Target, a bacterial glutathione S-transferase domain: MLLHIISPTEWQQAVAAGEYRPASLADEGFIHCSTPEQVLTPANSFYRGQANLQLLCIDPALLNAKLVYEDCYETGMQFPHIYGPLNLDAVYKIVEFPVNSDGTFDLPKLD

Starting design, a 71-residue minibinder: GPEEDARTYEELRREVAEALRILEARGPNSKAYRMLREGSERLFQKYERGEITIEELARRIRFLARMALSM

The site on the target combined helical residues (Asp27, Glu28, Thr41, Pro42, Ser45 and Phe46), the strand residue Phe79, and loop residues (His32, Cys72 to Thr75, and Met77). All structures and binding outcomes below came from computational prediction, and none was measured experimentally.

In helix 2 of the starting binder, Met35 lay against target Thr75, Arg42 and Leu43 lay against target Glu74, and Arg42 and Lys46 formed salt bridges with that glutamate. In helix 3, Phe63, Leu64 and Met67 together covered target Thr41, Phe46, Tyr73 and Thr75, while binder Arg60, Arg66 and Ser70 supplied hydrogen bonds. Each variant was made from, and compared with, the best design so far, called the parent.

## Variant 1: R66L and S70W

R66L and S70W were evaluated together, and the variant was predicted to bind more loosely than the parent. Binder Arg66 had hydrogen-bonded to the backbone of target Ser45 and rested on target Phe46, while binder Ser70 had also hydrogen-bonded to Ser45. The variant could not be placed reliably on the target. Lost polar contacts or the bulk of tryptophan may have been responsible, but the two substitutions were not separated.

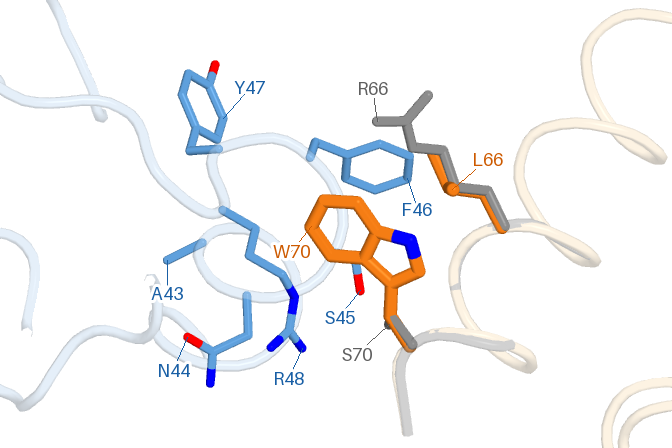
R66L and S70W laid onto the parent's pose, with old side chains gray, new ones orange, and target residues, including Ser45 and Phe46, blue. Here and below, any dashes link polar atoms that lie close in one sampled model; the text goes by what most predictions agree on, which may be fewer bonds.

## Variant 2: E55K

E55K in the binder gave what was likely a better binder than the parent. Neither glutamate nor lysine at this helix 3 position made a lasting target contact, so the contacts did not explain the gain. The charge reversal may have suited the acidic residues of the site from a distance. E55K was carried forward.

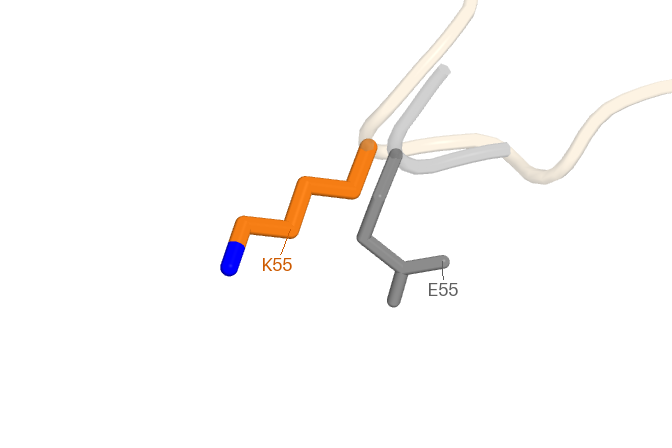
E55K, with no target residue near enough to be drawn.

## Variant 3: L43A

Predicted affinity following L43A turned out lower. Leu43, in binder helix 2, had packed against target Glu74, and with alanine no dependable binding pose emerged. The shorter side chain probably removed nonpolar support for this part of the target loop.

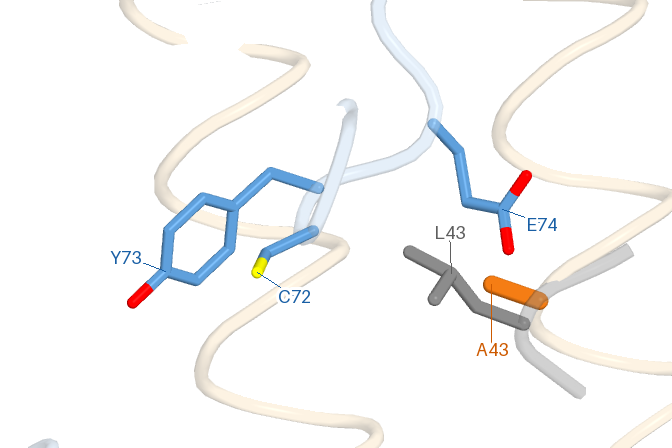
L43A beside target Cys72, Tyr73 and Glu74.

## Variant 4: F63M

The substitution evaluated was F63M, and the result was a looser predicted binder than the parent. Phe63, in binder helix 3, had touched target His32, Phe46 and Tyr73. Methionine kept Phe46 and Tyr73 but lost His32, and a new contact between binder Arg60 and target Cys72 did not compensate. A flexible chain seemed to suit this aromatic patch less well than a flat ring.

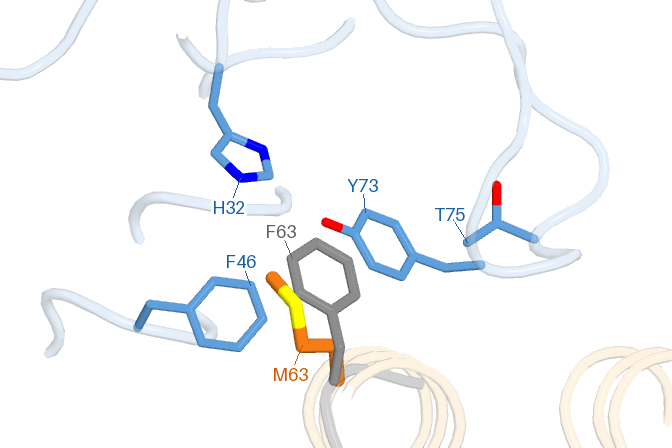
F63M among target His32, Phe46, Tyr73 and Thr75.

## Variant 5: R60V and R66H

R60V with R66H likely made a far poorer binder than the parent. These helix 3 arginines had hydrogen-bonded to the target backbone, Arg60 at Cys72 and Arg66 at Ser45, while lying against target Tyr73 and Phe46, respectively. The variant's position on the target was uncertain. Neither replacement has arginine's reach, although the loss could not be apportioned between them.

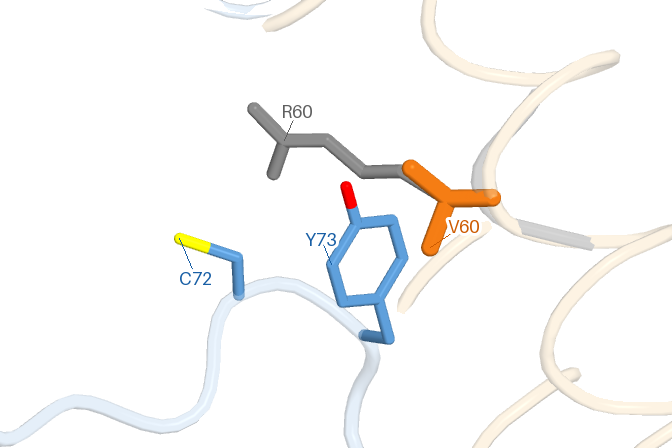
R60V laid onto the parent's pose, near target Cys72 and Tyr73.

## Variant 6: R60W

Computed affinity after R60W was much lower. The complex was no longer predicted with confidence, whereas binder Arg60 had engaged target Tyr73 and the backbone of Cys72. Tryptophan offers ample packing surface, but its rigid ring probably could not stand in for a slender, flexible hydrogen-bond donor. Here a substitution at position 60 alone was enough for a large loss.

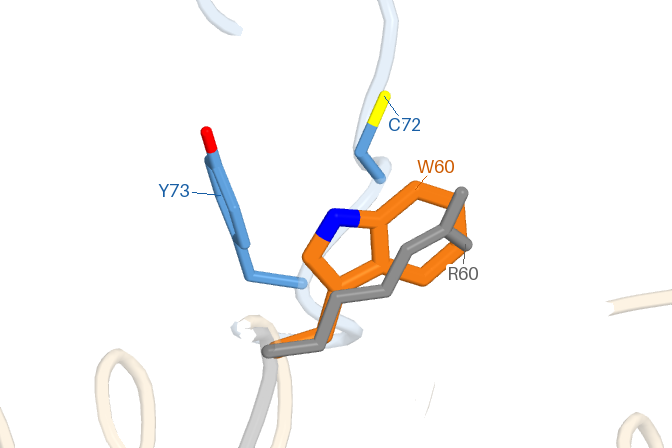
R60W next to target Cys72 and Tyr73.

## Variant 7: M67V

M67V was evaluated, and the variant was modelled as a tighter binder than the parent. In binder helix 3, Met67 had contacted target Thr41 and Thr75, and valine kept both while adding target Phe46. Binder Arg60 gained packing with target Cys72, as did binder Leu64 with target Glu74. Binder Arg59 traded its salt bridge to target Glu28 and hydrogen bond to Tyr73 for a hydrogen bond to the backbone of target Asp27. The compact valine may have let the helix settle more snugly. M67V joined E55K in the parent.

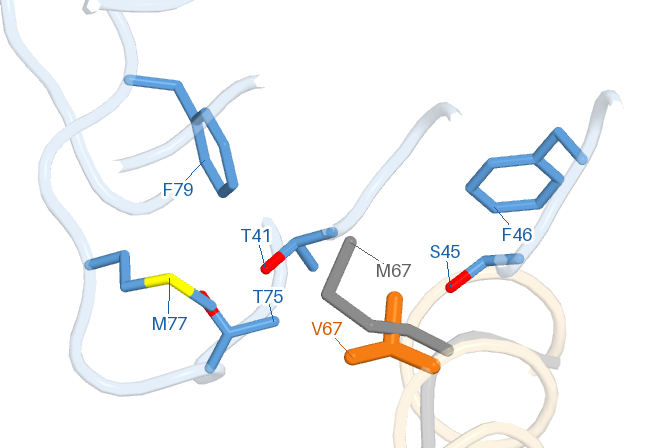
M67V with target Thr41, Phe46, Thr75 and their neighbours.

## Variant 8: G39K

With G39K, the binder was likely much poorer than the parent. Gly39, in binder helix 2, had only grazed target Glu74, and the lysine variant had no reliable pose. Although lysine could in principle pair with that glutamate, there was probably too little room for a long side chain where the helix passed the target loop.

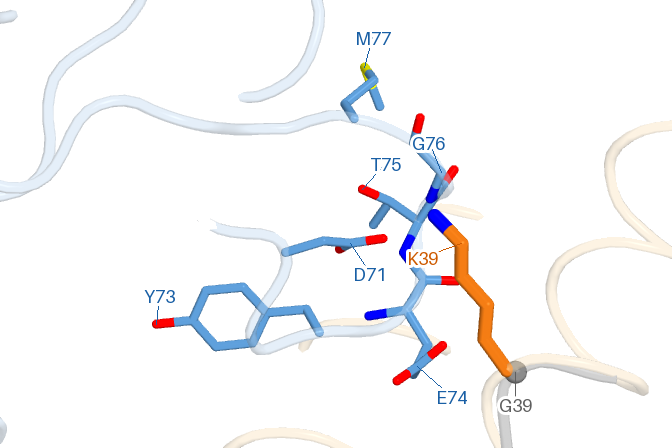
G39K laid onto the parent's pose, facing target Tyr73, Glu74, Thr75 and nearby residues.

## Variant 9: R66A

Modelled affinity following R66A came out lower. Binder Arg66 had rested on target Ser45 and Phe46, whereas alanine only brushed Ser45. Elsewhere, binder Val67 lost target Thr41, and binder Arg59 gave up contacts with target Asp27 and Glu28 for a hydrogen bond to His32. Binder Glu56 also came against target Glu28, bringing like charges together. Both the thinner contact at Ser45 and this repulsion may have contributed.

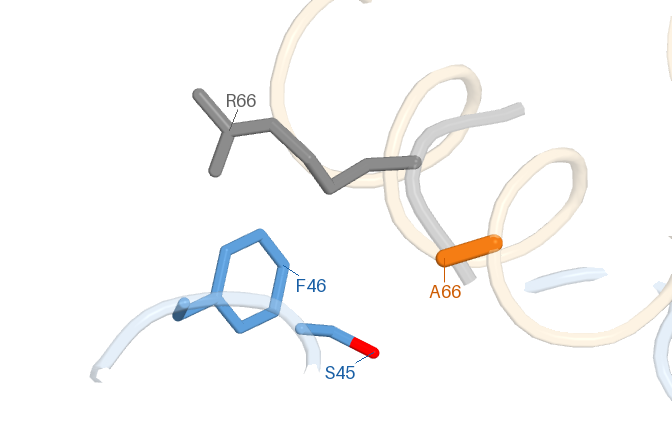
R66A beside target Ser45 and Phe46.

## Variant 10: F63R

The variant carrying F63R was predicted to bind far more loosely than the parent. Binder Phe63 had sat against target Phe46 and Tyr73, and with arginine no convincing complex formed. Burying a charge among these rings would probably cost more in lost hydration than it returned in packing.

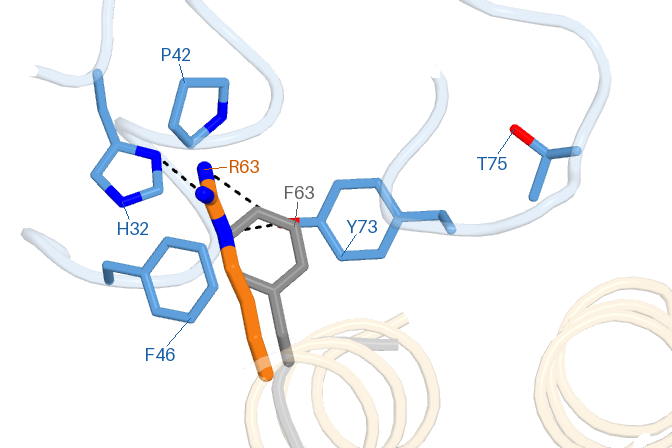
F63R among target His32, Pro42, Phe46, Tyr73 and Thr75.

## Variant 11: F63W

F63W left the binder likely on par with the parent. Tryptophan preserved the packing with target Phe46 and Tyr73 and also reached Thr75. Salt bridges appeared from binder Lys46 to target Glu74 and from binder Arg59 to target Glu28, while binder Leu64 lost its contact with Glu74. The patch appeared to accept a larger aromatic ring without net benefit, and Phe63 was kept.

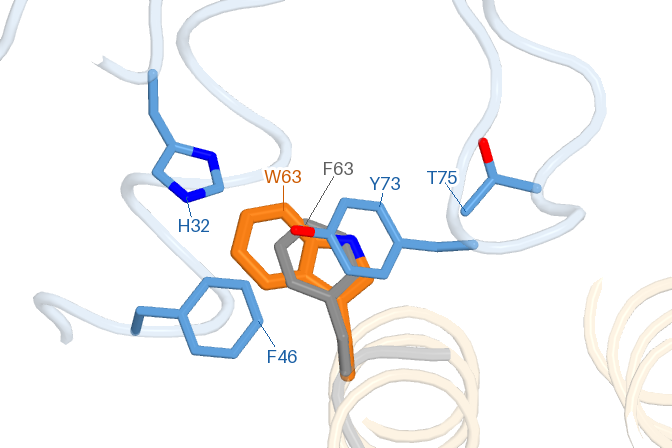
F63W with target His32, Phe46, Tyr73 and Thr75.

## Variant 12: K46R

Predicted affinity after K46R was lower. Lys46, in binder helix 2, had made only glancing contact with target Glu74 in the parent, and arginine made no persistent contact despite having the same charge. Binder Arg59 also lost its hydrogen bond to the backbone of target Asp27. These small changes did not clearly explain the decline.

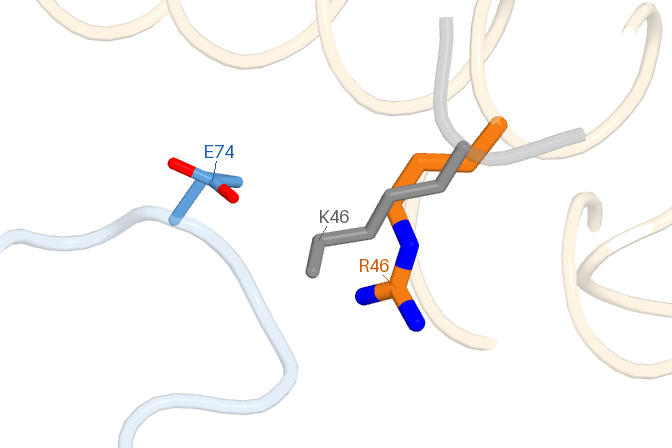
K46R near target Glu74.

## Variant 13: L43P

L43P was evaluated, and the result was a much looser computed binder than the parent. Binder Leu43 had lain against target Glu74, but the proline variant could not be positioned with confidence. Proline lacks the backbone amide hydrogen that a helix relies on, so it probably distorted helix 2 as well as removing leucine's packing. That would fit a larger loss than alanine caused.

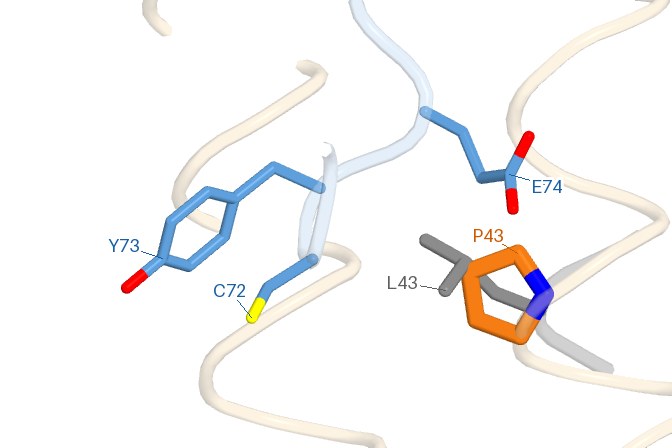
L43P laid onto the parent's pose, by target Cys72, Tyr73 and Glu74.

## Variant 14: I22R and F63R

I22R and F63R together likely gave a far poorer binder than the parent. Ile22, in binder helix 1, had no regular target contact, while binder Phe63 had met target Phe46 and Tyr73. No trustworthy pose was obtained. F63R alone had already caused a large loss, so any effect of I22R remained unknown.

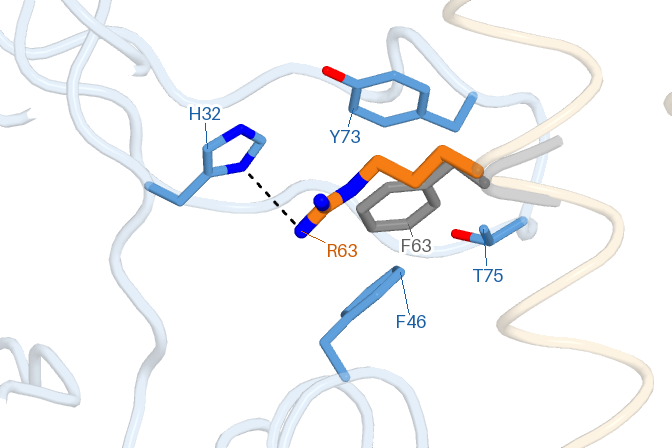
F63R in the double variant, with target His32, Phe46, Tyr73 and Thr75.

## Variant 15: E56M and R66D

Predicted affinity following E56M and R66D turned out much higher. In binder helix 3, Glu56 had lacked a stable target contact, whereas methionine packed against target Glu28. Binder Asp66 gave up arginine's contact with target Phe46 but stayed against Ser45 and hydrogen-bonded to it. Binder Lys55 gained a salt bridge with target Asp27. Binder Arg59 exchanged its Asp27 backbone bond and Glu28 packing for a salt bridge with target Glu28 and packing with target Phe46, while binder Val67 lost target Thr41.

Removing a negative charge near the target's acidic pair plausibly helped the salt bridges form, and aspartate may have held Ser45 as alanine could not. Neither substitution was tested alone, so neither could be given the credit. Both were carried forward.

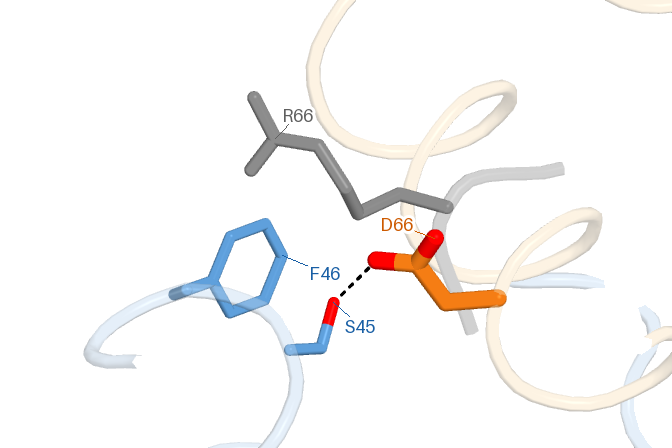
R66D beside target Ser45 and Phe46.

## Variant 16: L64F

The substitution evaluated was L64F, and the variant was expected to bind far more loosely than the parent. Leu64, in binder helix 3, had fitted against target Glu74 and Thr75, and with phenylalanine the binding arrangement became uncertain. Both side chains are hydrophobic, which suggested that the ring was too large or too rigid for the space.

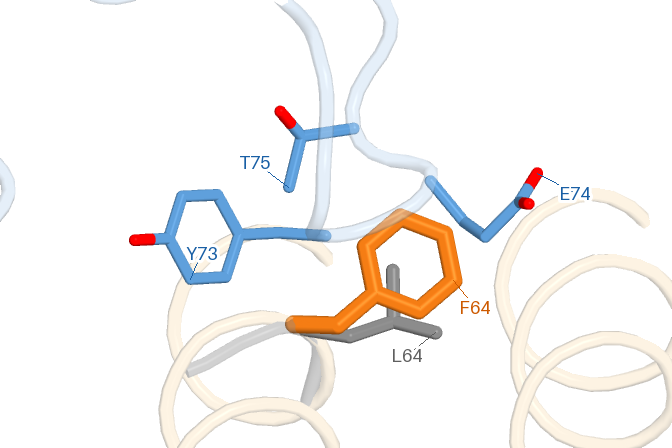
L64F laid onto the parent's pose, against target Tyr73, Glu74 and Thr75.

## Variant 17: A6R

A6R gave a binder likely comparable to the parent. Neither alanine nor arginine at this position in binder helix 1 engaged the target steadily, so the added charge was probably too remote to matter. The substitution was not kept.

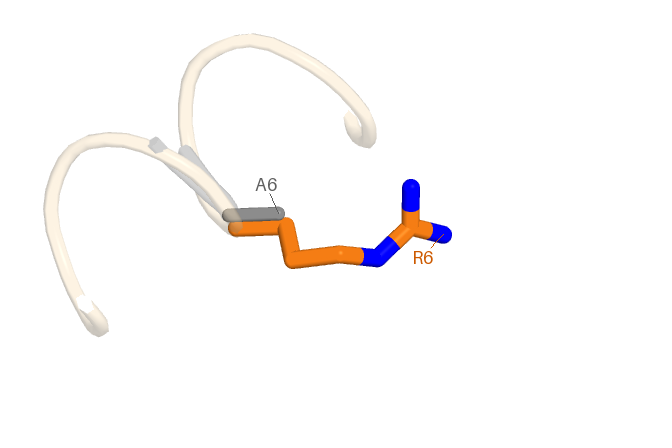
A6R, with no target residue within drawing range.

## Variant 18: E3A and G27D

Computed affinity following E3A and G27D was essentially unchanged. Binder position 3, in helix 1, and binder position 27, in a loop, made no sustained target contact before or after. This was consistent with both lying outside the interface, and the parent was retained.

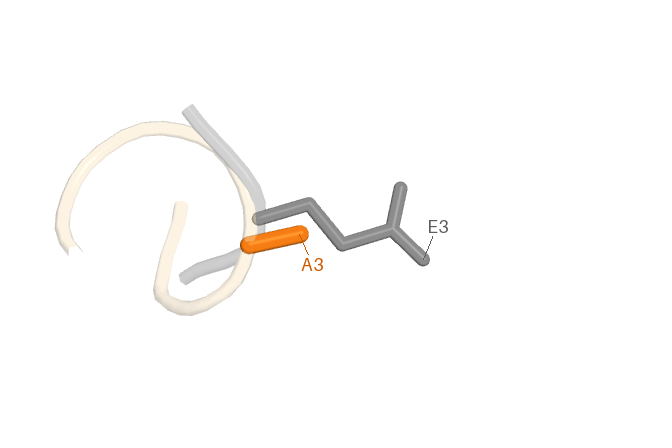
E3A, with no target residue close enough to show.

## Variant 19: N29E

N29E was evaluated, and the variant was predicted to bind about as tightly as the parent. This binder loop position had no consistent target contact as either asparagine or glutamate, and the new charge apparently lay too far from the site to be repelled. It was not carried forward.

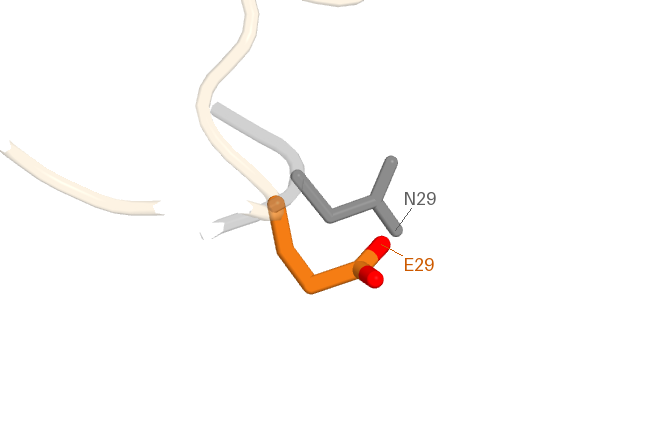
N29E, with no target residue near enough to appear.

## The final design

The best design overall was variant 15, which carried E55K, E56M, R66D and M67V and was predicted to bind far better than the starting design.

Final sequence: GPEEDARTYEELRREVAEALRILEARGPNSKAYRMLREGSERLFQKYERGEITIKMLARRIRFLADVALSM

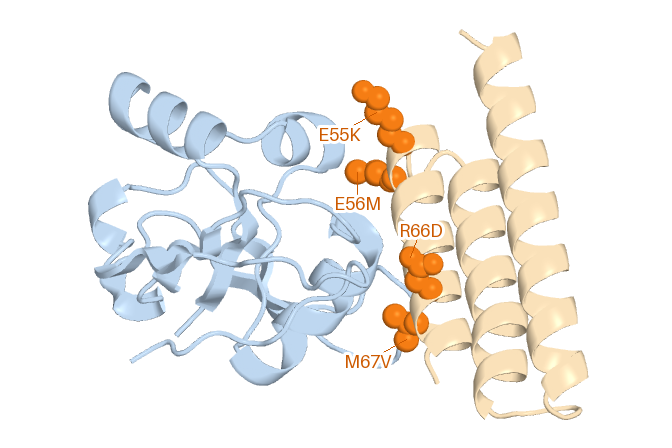
The whole final complex, with the target pale blue, the binder pale orange, and side chains that differ from the start as orange spheres.

## What this target wanted from a binder

The predictions favored an interface carried mainly by binder helix 3, with an aromatic residue at position 63. In the confidently modelled final complex, Phe63 touched target Thr41, Pro42, Ser45, Phe46, Tyr73, Thr75 and Phe79. Beside it, the preferred hydrophobic residues were modest in size: leucine at 64 against target Glu74 and Thr75, and valine at 67 against target Thr75 and Met77. Arginine was favored at 60, along target Cys72 and Tyr73.

Opposite target Asp27 and Glu28, the favored binder surface was positive or neutral, with Lys55 and Arg59 forming salt bridges and Met56 packing. Binder position 66 appeared to need a side chain able to engage target Ser45, as arginine and aspartate both did. Helix 2 held the target's Glu74 and Thr75 through Met35, Arg42 and Leu43, although Met35 and Arg42, like Arg59, were never varied.

The predictions disfavored a charge or a non-aromatic chain at binder position 63, bulky rings at 60 and 64, lysine in place of Gly39, alanine at 43 or 66, proline at 43, and arginine at 46. Charge changes away from the interface, at positions 3, 6, 27 and 29, offered no predicted benefit.